Client: The target is a Rummeliibacillus protein with a tyrosine-specific phosphatase domain, and the most distinctive residue of its site is a cysteine at the head of a glycine-rich loop.

The target sequence is: MKKEYNELIENQLFFGGARDVEDAITNEGIDLVVDLRQEETKEMGYTRIHTPISDEPNELKLSIRNAVDKVLNAYHDGKKVYFHCGSGSGKAGTVASAVLLELNKVKTIDEAMQKTKEIRHQVVIQPSRQKALQEMFNESKE

The starting design, a 65-residue minibinder, is: SLEDYFELFYDDLKDANFEELYEFVKANFGEKFPDLTEKEFYEIAKLLQDFIRRKKAAEKLRKAA

Computed backbone of the complex, before any changes:
């Protein structure tokens, strides 16, 4: 069985695609799954919260904030988290980049996205989501 | 199957332009299928674009009904 998901923060934060949730739970001992997809999914056999990342421009920034807050709340509680979208590329990569910025693992948005892609080469973050990150983190006047 | 992958990708990509789809295909298929050429990635991206277009149209019809 091969690992198709990636470790963002050692032994605590993991991300990838929807196919790899059960492998992540089994291999890493995930305490909480954060599902970033728009569509409701069927009942799951694991502890899950649904924090969809919106495709609507006026909702996008808030949806990213909500997902990141849920991931970080669990992280600070000492929980192991797997967060995912369908492919583990666009929405999961966006949230992963924001998490690195919030945890001060990187200094700039470009560094966050570069490091996220180094960790998971499948990540491709659309320009609209890159702009949302810029608004979230540049508007915080860091 | 290819369509099974496209179903997984749709939520991330439904508003992507073709260049973004091409980069996505290279990033997400390149290691799994190391012998694919750039022309083959382009053809897969075209199929993905057509799949997205069809699925968006079907969703619009359901909402209109």

Consultant: Every structure and outcome here is computed by a prediction model, not measured in an assay. Each candidate is compared with the incumbent, the best design so far.

Client: Binder N28, in helix 2, lies against target Q122 and hydrogen bonds to its backbone. Could you check whether N to G at position 28 gives the target a stronger partner?

Consultant: No, a weaker one is predicted, with no reliable placement on the target. Glycine removes the side chain and may loosen the helix.

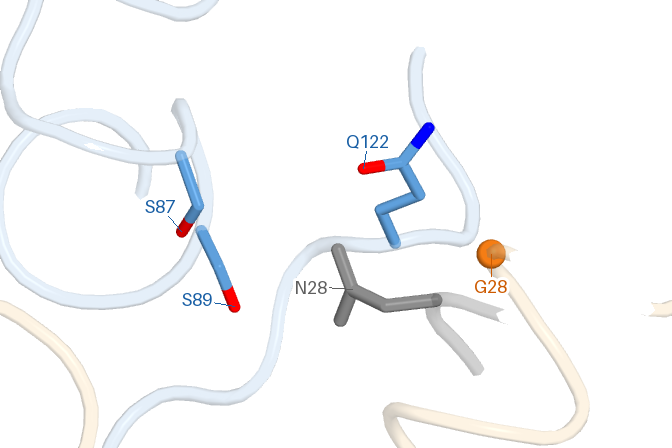
N to G at position 28, with the old side chain gray, the new residue orange, and target S87, S89 and Q122 blue. In every panel, a dashed line is a polar contact in that particular model; the description keeps to bonds found in a majority of the models.

Client: A16, in a binder loop, grazes target Q126. What's A to L at position 16 likely to do to binding?

Consultant: Likely diminish it. The modelled complex is uncertain, but the loop may lack room for leucine.

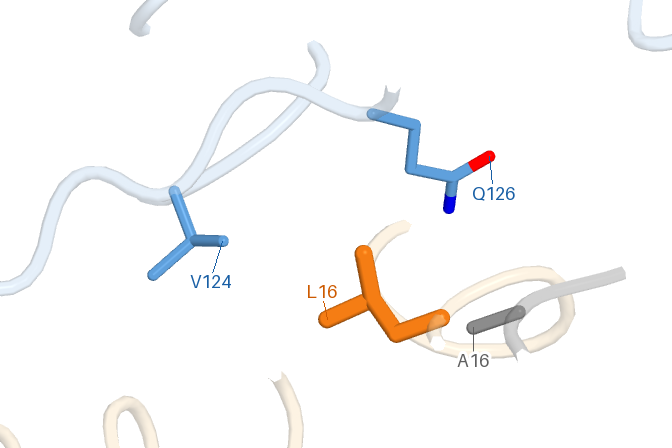
A to L at position 16, with target V124 and Q126.

Client: Is A to H at position 16, replacing that same alanine, an improvement over the incumbent?

Consultant: No, it's a predicted step backward, again without a dependable pose. Both greasy and polar replacements lose, which suggests size matters here.

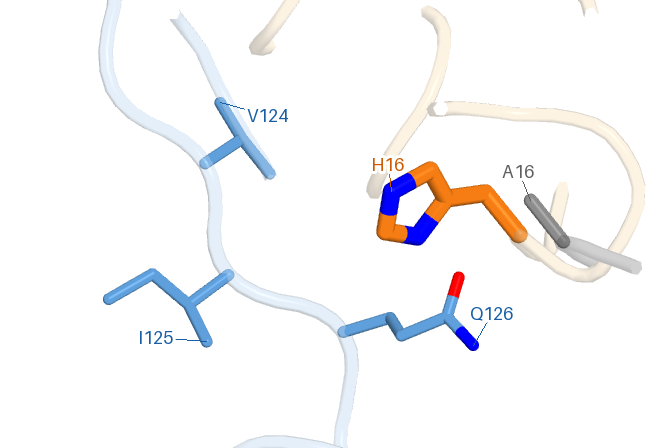
A to H at position 16, with target V124, I125 and Q126.

Client: Binder D12, in helix 1, hydrogen bonds to target S87 and the K91 backbone, while its own backbone bonds to Q126 and R129. Does D to Y at position 12 make a stronger partner?

Consultant: No, a far weaker one is expected, and no convincing complex emerges. Such phosphatase loops normally cradle phosphate, so aspartate plausibly mimics that anion as a bulky, neutral ring cannot.

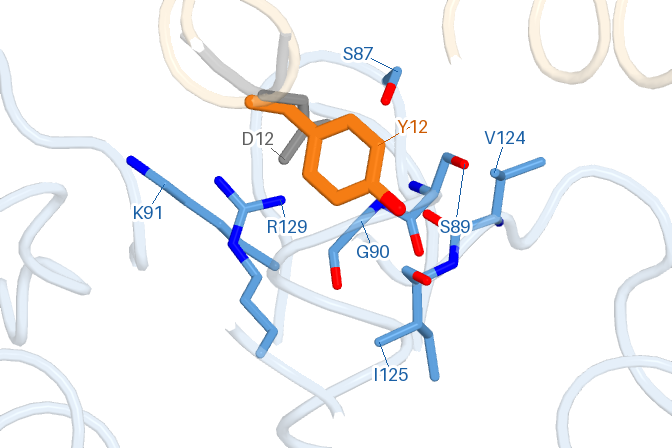
D to Y at position 12, laid onto the earlier pose, with target S87, K91 and R129.

Client: Binder D11 rests on target R37, bonds to the Q38 backbone, and holds K91 by a salt bridge and a backbone hydrogen bond. What's D to Q at position 11 likely to do?

Consultant: Likely diminish binding sharply. The new contacts are uncertain. Losing the salt bridge probably outweighs any relief of repulsion from nearby target D55.

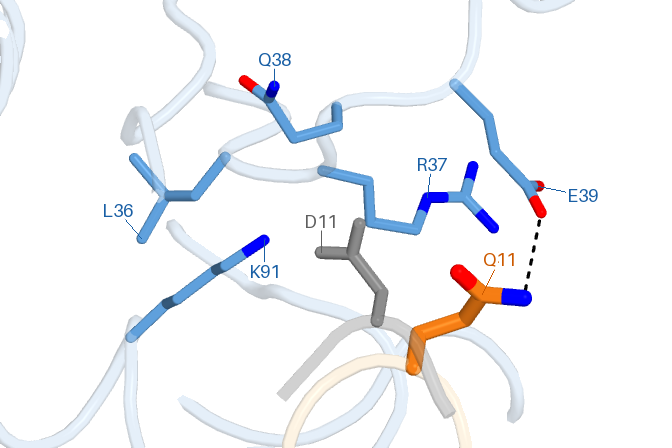
D to Q at position 11, with target R37, Q38 and K91.

Client: Binder L8, in helix 1, leans on target R19. Is L to I at position 8 an improvement?

Consultant: No, it's a computed step backward, with no secure placement. Isoleucine branches nearer the backbone, which may suit both the helix and the arginine contact less well.

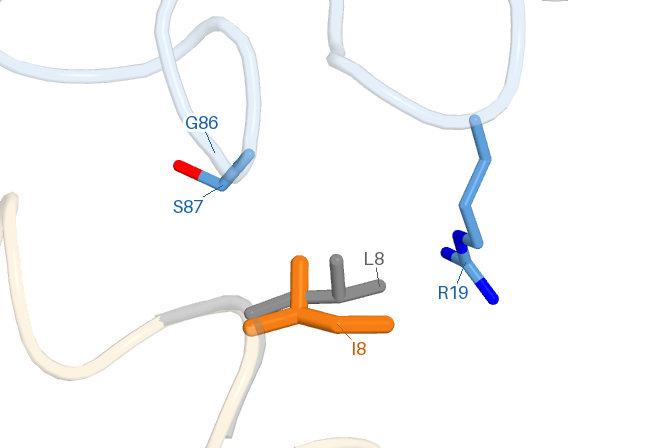
L to I at position 8, with target R19, G86 and S87.

Client: Binder E20, in helix 2, sits against target P127. Could you check whether E to K at position 20 gives a stronger partner?

Consultant: It gives a much weaker one in the prediction, and the pose is unresolved. A positive charge may be unwelcome near this site's basic residues, though no contact establishes that.

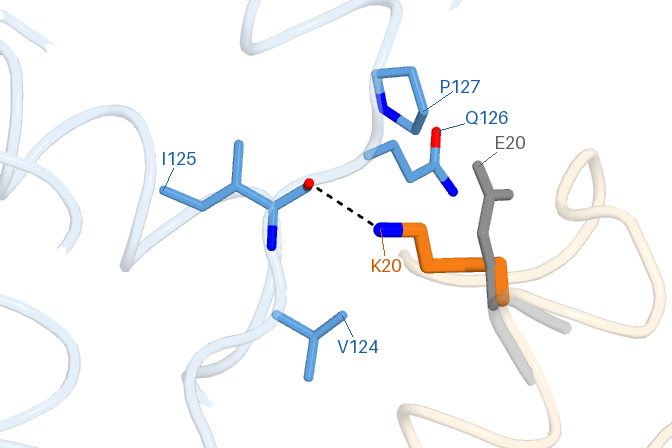
E to K at position 20, with target V124, Q126 and P127.

Client: Back to binder D11 and its salt bridge with target K91. What's D to Y at position 11 likely to do?

Consultant: Likely diminish binding greatly. No trustworthy pose results. Tyrosine drops the charge and may crowd target R37 and K91.

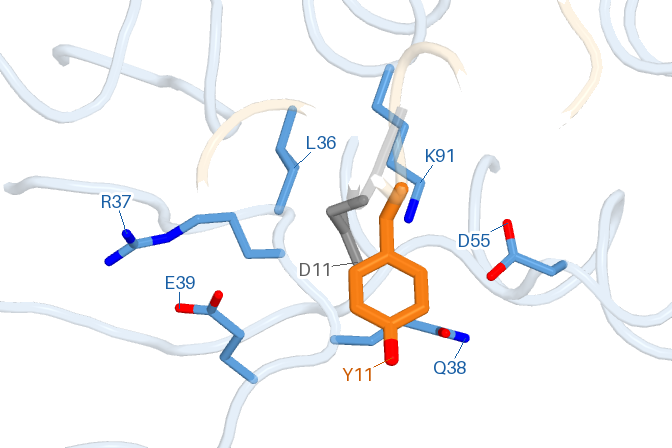
D to Y at position 11, with target R37, D55 and K91.

Client: Is D to P at position 11, replacing the same aspartate, an improvement?

Consultant: No, it's a large predicted step backward, with the docking left in doubt. Proline cannot form the salt bridge and probably distorts helix 1.

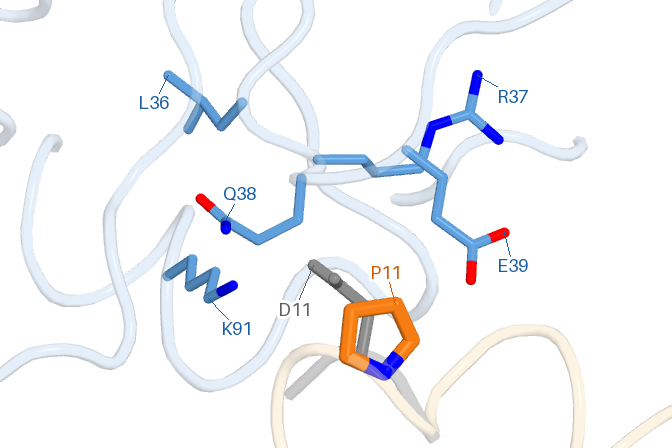
D to P at position 11, laid onto the earlier pose, with target R37, Q38 and K91.

Client: Binder F9, in helix 1, covers target S87. Does F to Q at position 9 make a stronger partner?

Consultant: No, a weaker one is expected, and its position is unclear. Flexible, polar glutamine presumably cannot replace the ring's broad packing surface.

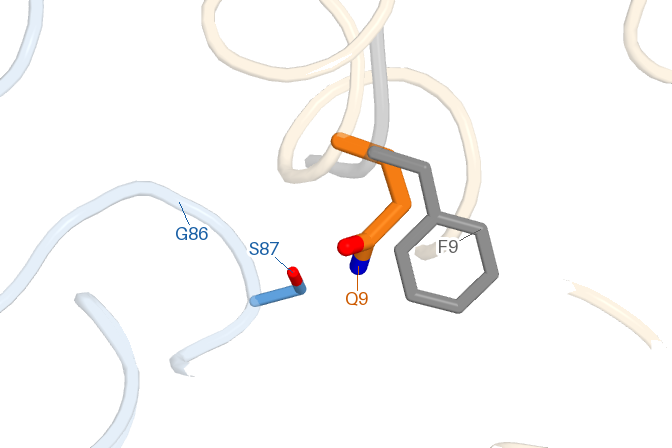
F to Q at position 9, with target G86 and S87.

Client: Binder L13, at the end of helix 1, only brushes target Q126. What's L to F at position 13 likely to do?

Consultant: Likely enhance binding greatly, so this candidate becomes the incumbent. F13 settles against target S89 and V124. Binder D12 gains contact with target C85 and a hydrogen bond to the G86 backbone, and binder D11 now presses on target K91. Binder N28 loses its bond to target Q122. The ring seems to fill a gap and help seat both aspartates.

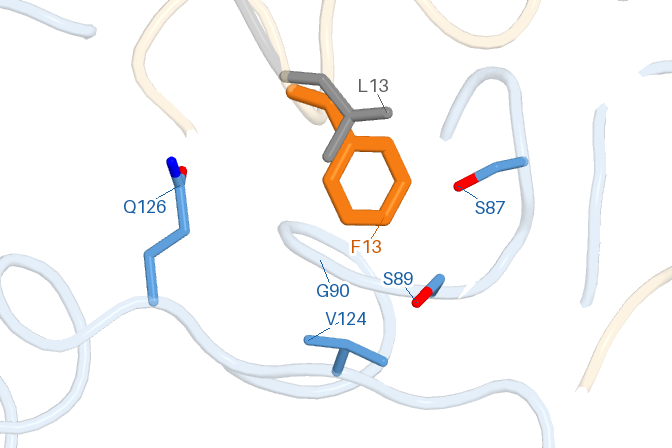
L to F at position 13, with target S89, V124 and Q126.

Client: In this incumbent, binder E20 touches target Q126. Is E to I at position 20 an improvement?

Consultant: Yes, a predicted improvement, and the mutation is carried forward with F13. I20 spans target V124, Q126 and P127. That largely nonpolar patch probably suits a hydrophobic side chain better than either charge.

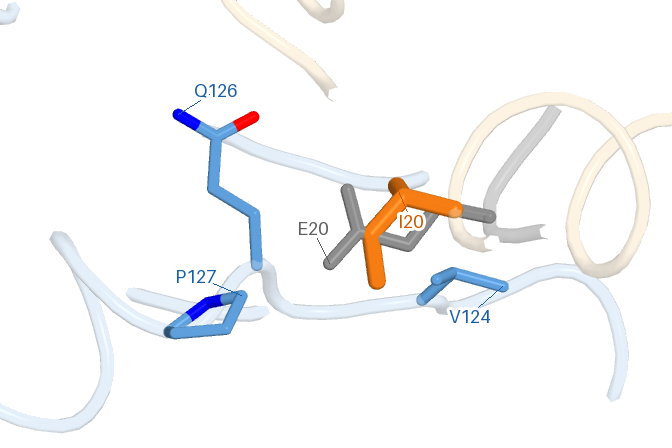
E to I at position 20, with target V124, Q126 and P127.

Client: Binder D12 now meets target C85 and bonds to the backbones of G86, S87 and K91. Does D to T at position 12 give a stronger partner?

Consultant: No, a far weaker one is predicted, without a credible pose. Threonine is small and polar, so its poor showing suggests the loop needs the carboxylate itself.

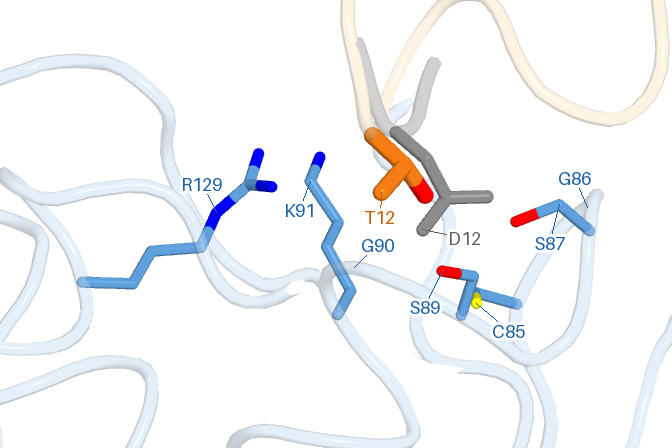
D to T at position 12, laid onto the earlier pose, with target C85, G86, S87 and K91.

Client: Binder E23, in helix 2, rests against target V124. What's E to Y at position 23 likely to do?

Consultant: Likely diminish binding. Tyrosine only skims V124, perhaps because a rigid ring cannot follow glutamate's path.

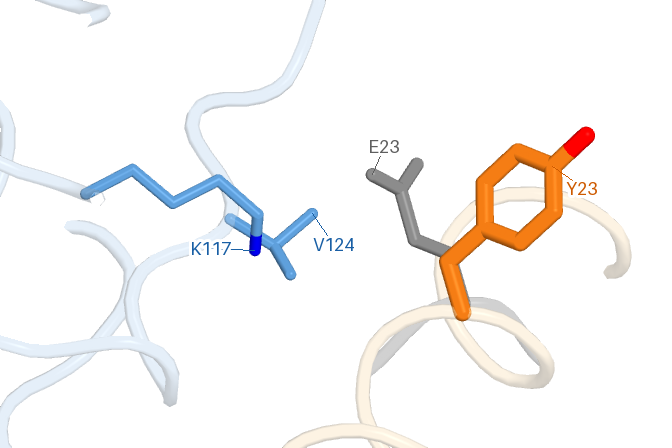
E to Y at position 23, with target K117 and V124.

Client: Binder F13 currently lies over target S89 and G90. Is F to Y at position 13 an improvement?

Consultant: No, it's a modelled step backward. Tyrosine keeps that packing and adds hydrogen bonds to target S89 and the G90 and V124 backbones, while binder N28 gains contact with target Q122. However, the hydrogen bonds from binder Y5 to target R19 and from binder A27 to target H121 disappear. Burying the hydroxyl may cost more than its bonds repay, or it may nudge the binder out of place.

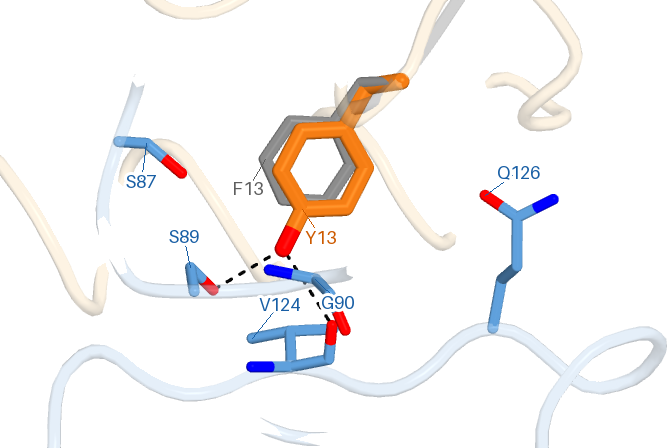
F to Y at position 13, with target S89, G90 and V124.

Client: Consider binder D12 again, bonded into the loop beside target C85. Does D to W at position 12 make a stronger partner?

Consultant: No, a much weaker one is computed, with no settled arrangement. Tryptophan is uncharged and probably too large for the pocket.

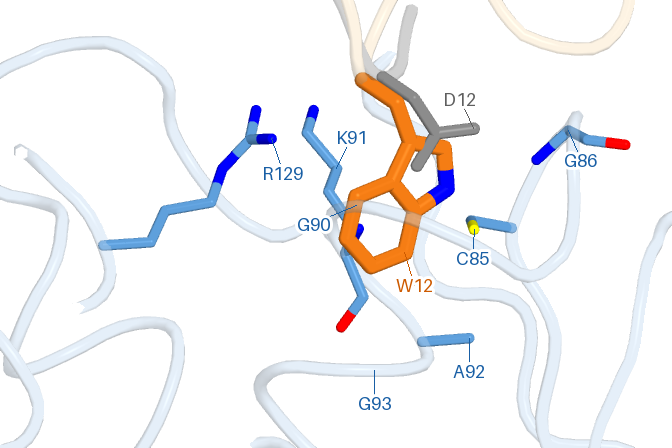
D to W at position 12, laid onto the earlier pose, with target C85, G90, K91 and R129.

Client: With binder E23 still against target V124, what's E to W at position 23 likely to do?

Consultant: Likely diminish binding severely. Tryptophan hardly reaches V124. Binder F13 picks up that contact, but binder A27 loses its backbone bond to target H121. Large rings appear to fit poorly here, although these contacts don't explain so large a drop.

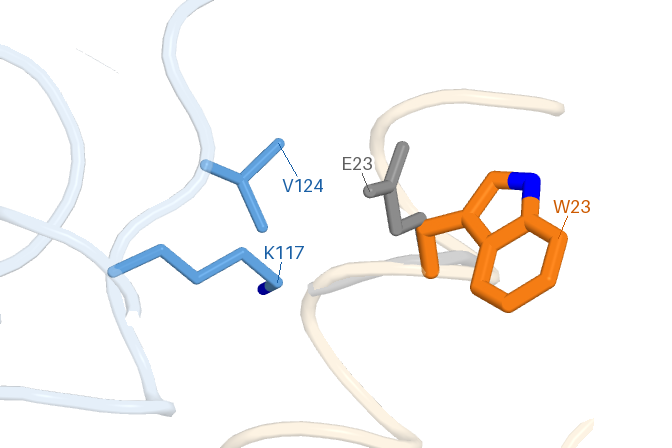
E to W at position 23, with target K117 and V124.

Client: Binder D11 now nestles against both R37 and K91 of the target. Is D to E at position 11 an improvement?

Consultant: No, it's a predicted step backward. Glutamate keeps the salt bridge, hydrogen bonds and R37 contact but loses the packing against K91, while binder L8 gains contact with target G86. Charge seems to preserve the pose, with the shorter acid fitting better.

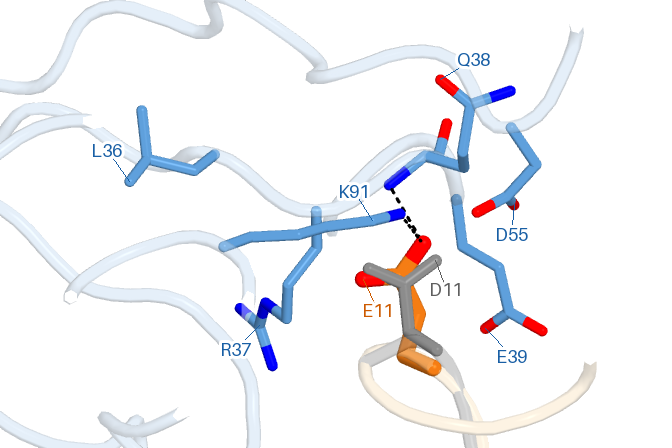
D to E at position 11, with target R37, Q38 and K91.

Client: Binder F24, in helix 2, contacts target S87, S89 and V124. Could you check whether F to W at position 24 gives a stronger partner?

Consultant: It is expected to give a far weaker one. Tryptophan retains S87 and V124 but loses S89. The larger ring probably cannot sit as snugly against the target loop.

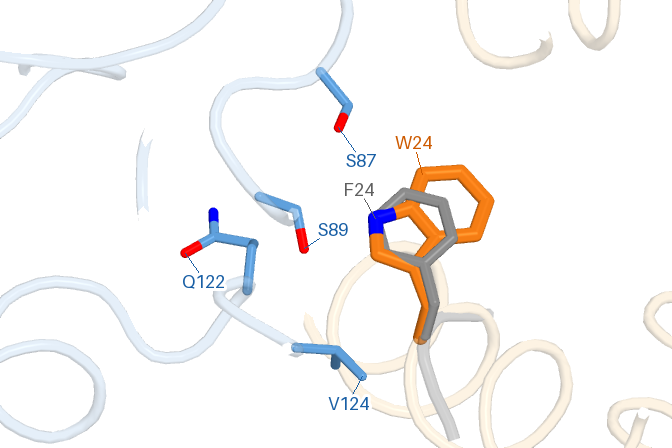
F to W at position 24, with target S87, S89 and V124.

Client: Which design comes out best overall?

Consultant: The one combining L to F at position 13 with E to I at position 20. It is predicted to bind far better than the start, with a confidently modelled interface.

Its sequence is: SLEDYFELFYDDFKDANFEILYEFVKANFGEKFPDLTEKEFYEIAKLLQDFIRRKKAAEKLRKAA

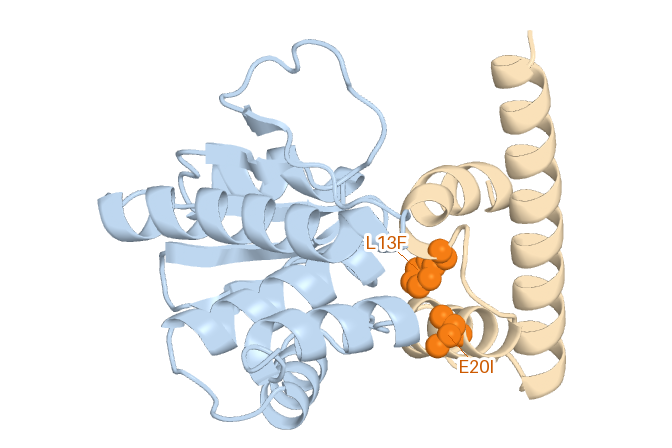
The whole final complex, with the target pale blue, the binder pale orange, and side chains that differ from the start as orange spheres.

Client: So what does this target want from a binder?

Consultant: The predictions favor two aspartates at the center: binder D12 in the loop beside target C85, and binder D11 paired with target K91. Around them they favor closely fitted nonpolar side chains, with phenylalanine at binder positions 13 and 24 against the loop around target S89, and isoleucine at position 20 on target V124, Q126 and P127. Binder L8, F9, A16, E23 and N28 each fare better than the few alternatives tried.

They argue against replacing either aspartate, even with glutamate at position 11, and against lysine at position 20. Added bulk is also best avoided where the fit already looks close: larger residues at position 16, aromatic rings at 23, a hydroxyl on the ring at 13, or tryptophan at 24.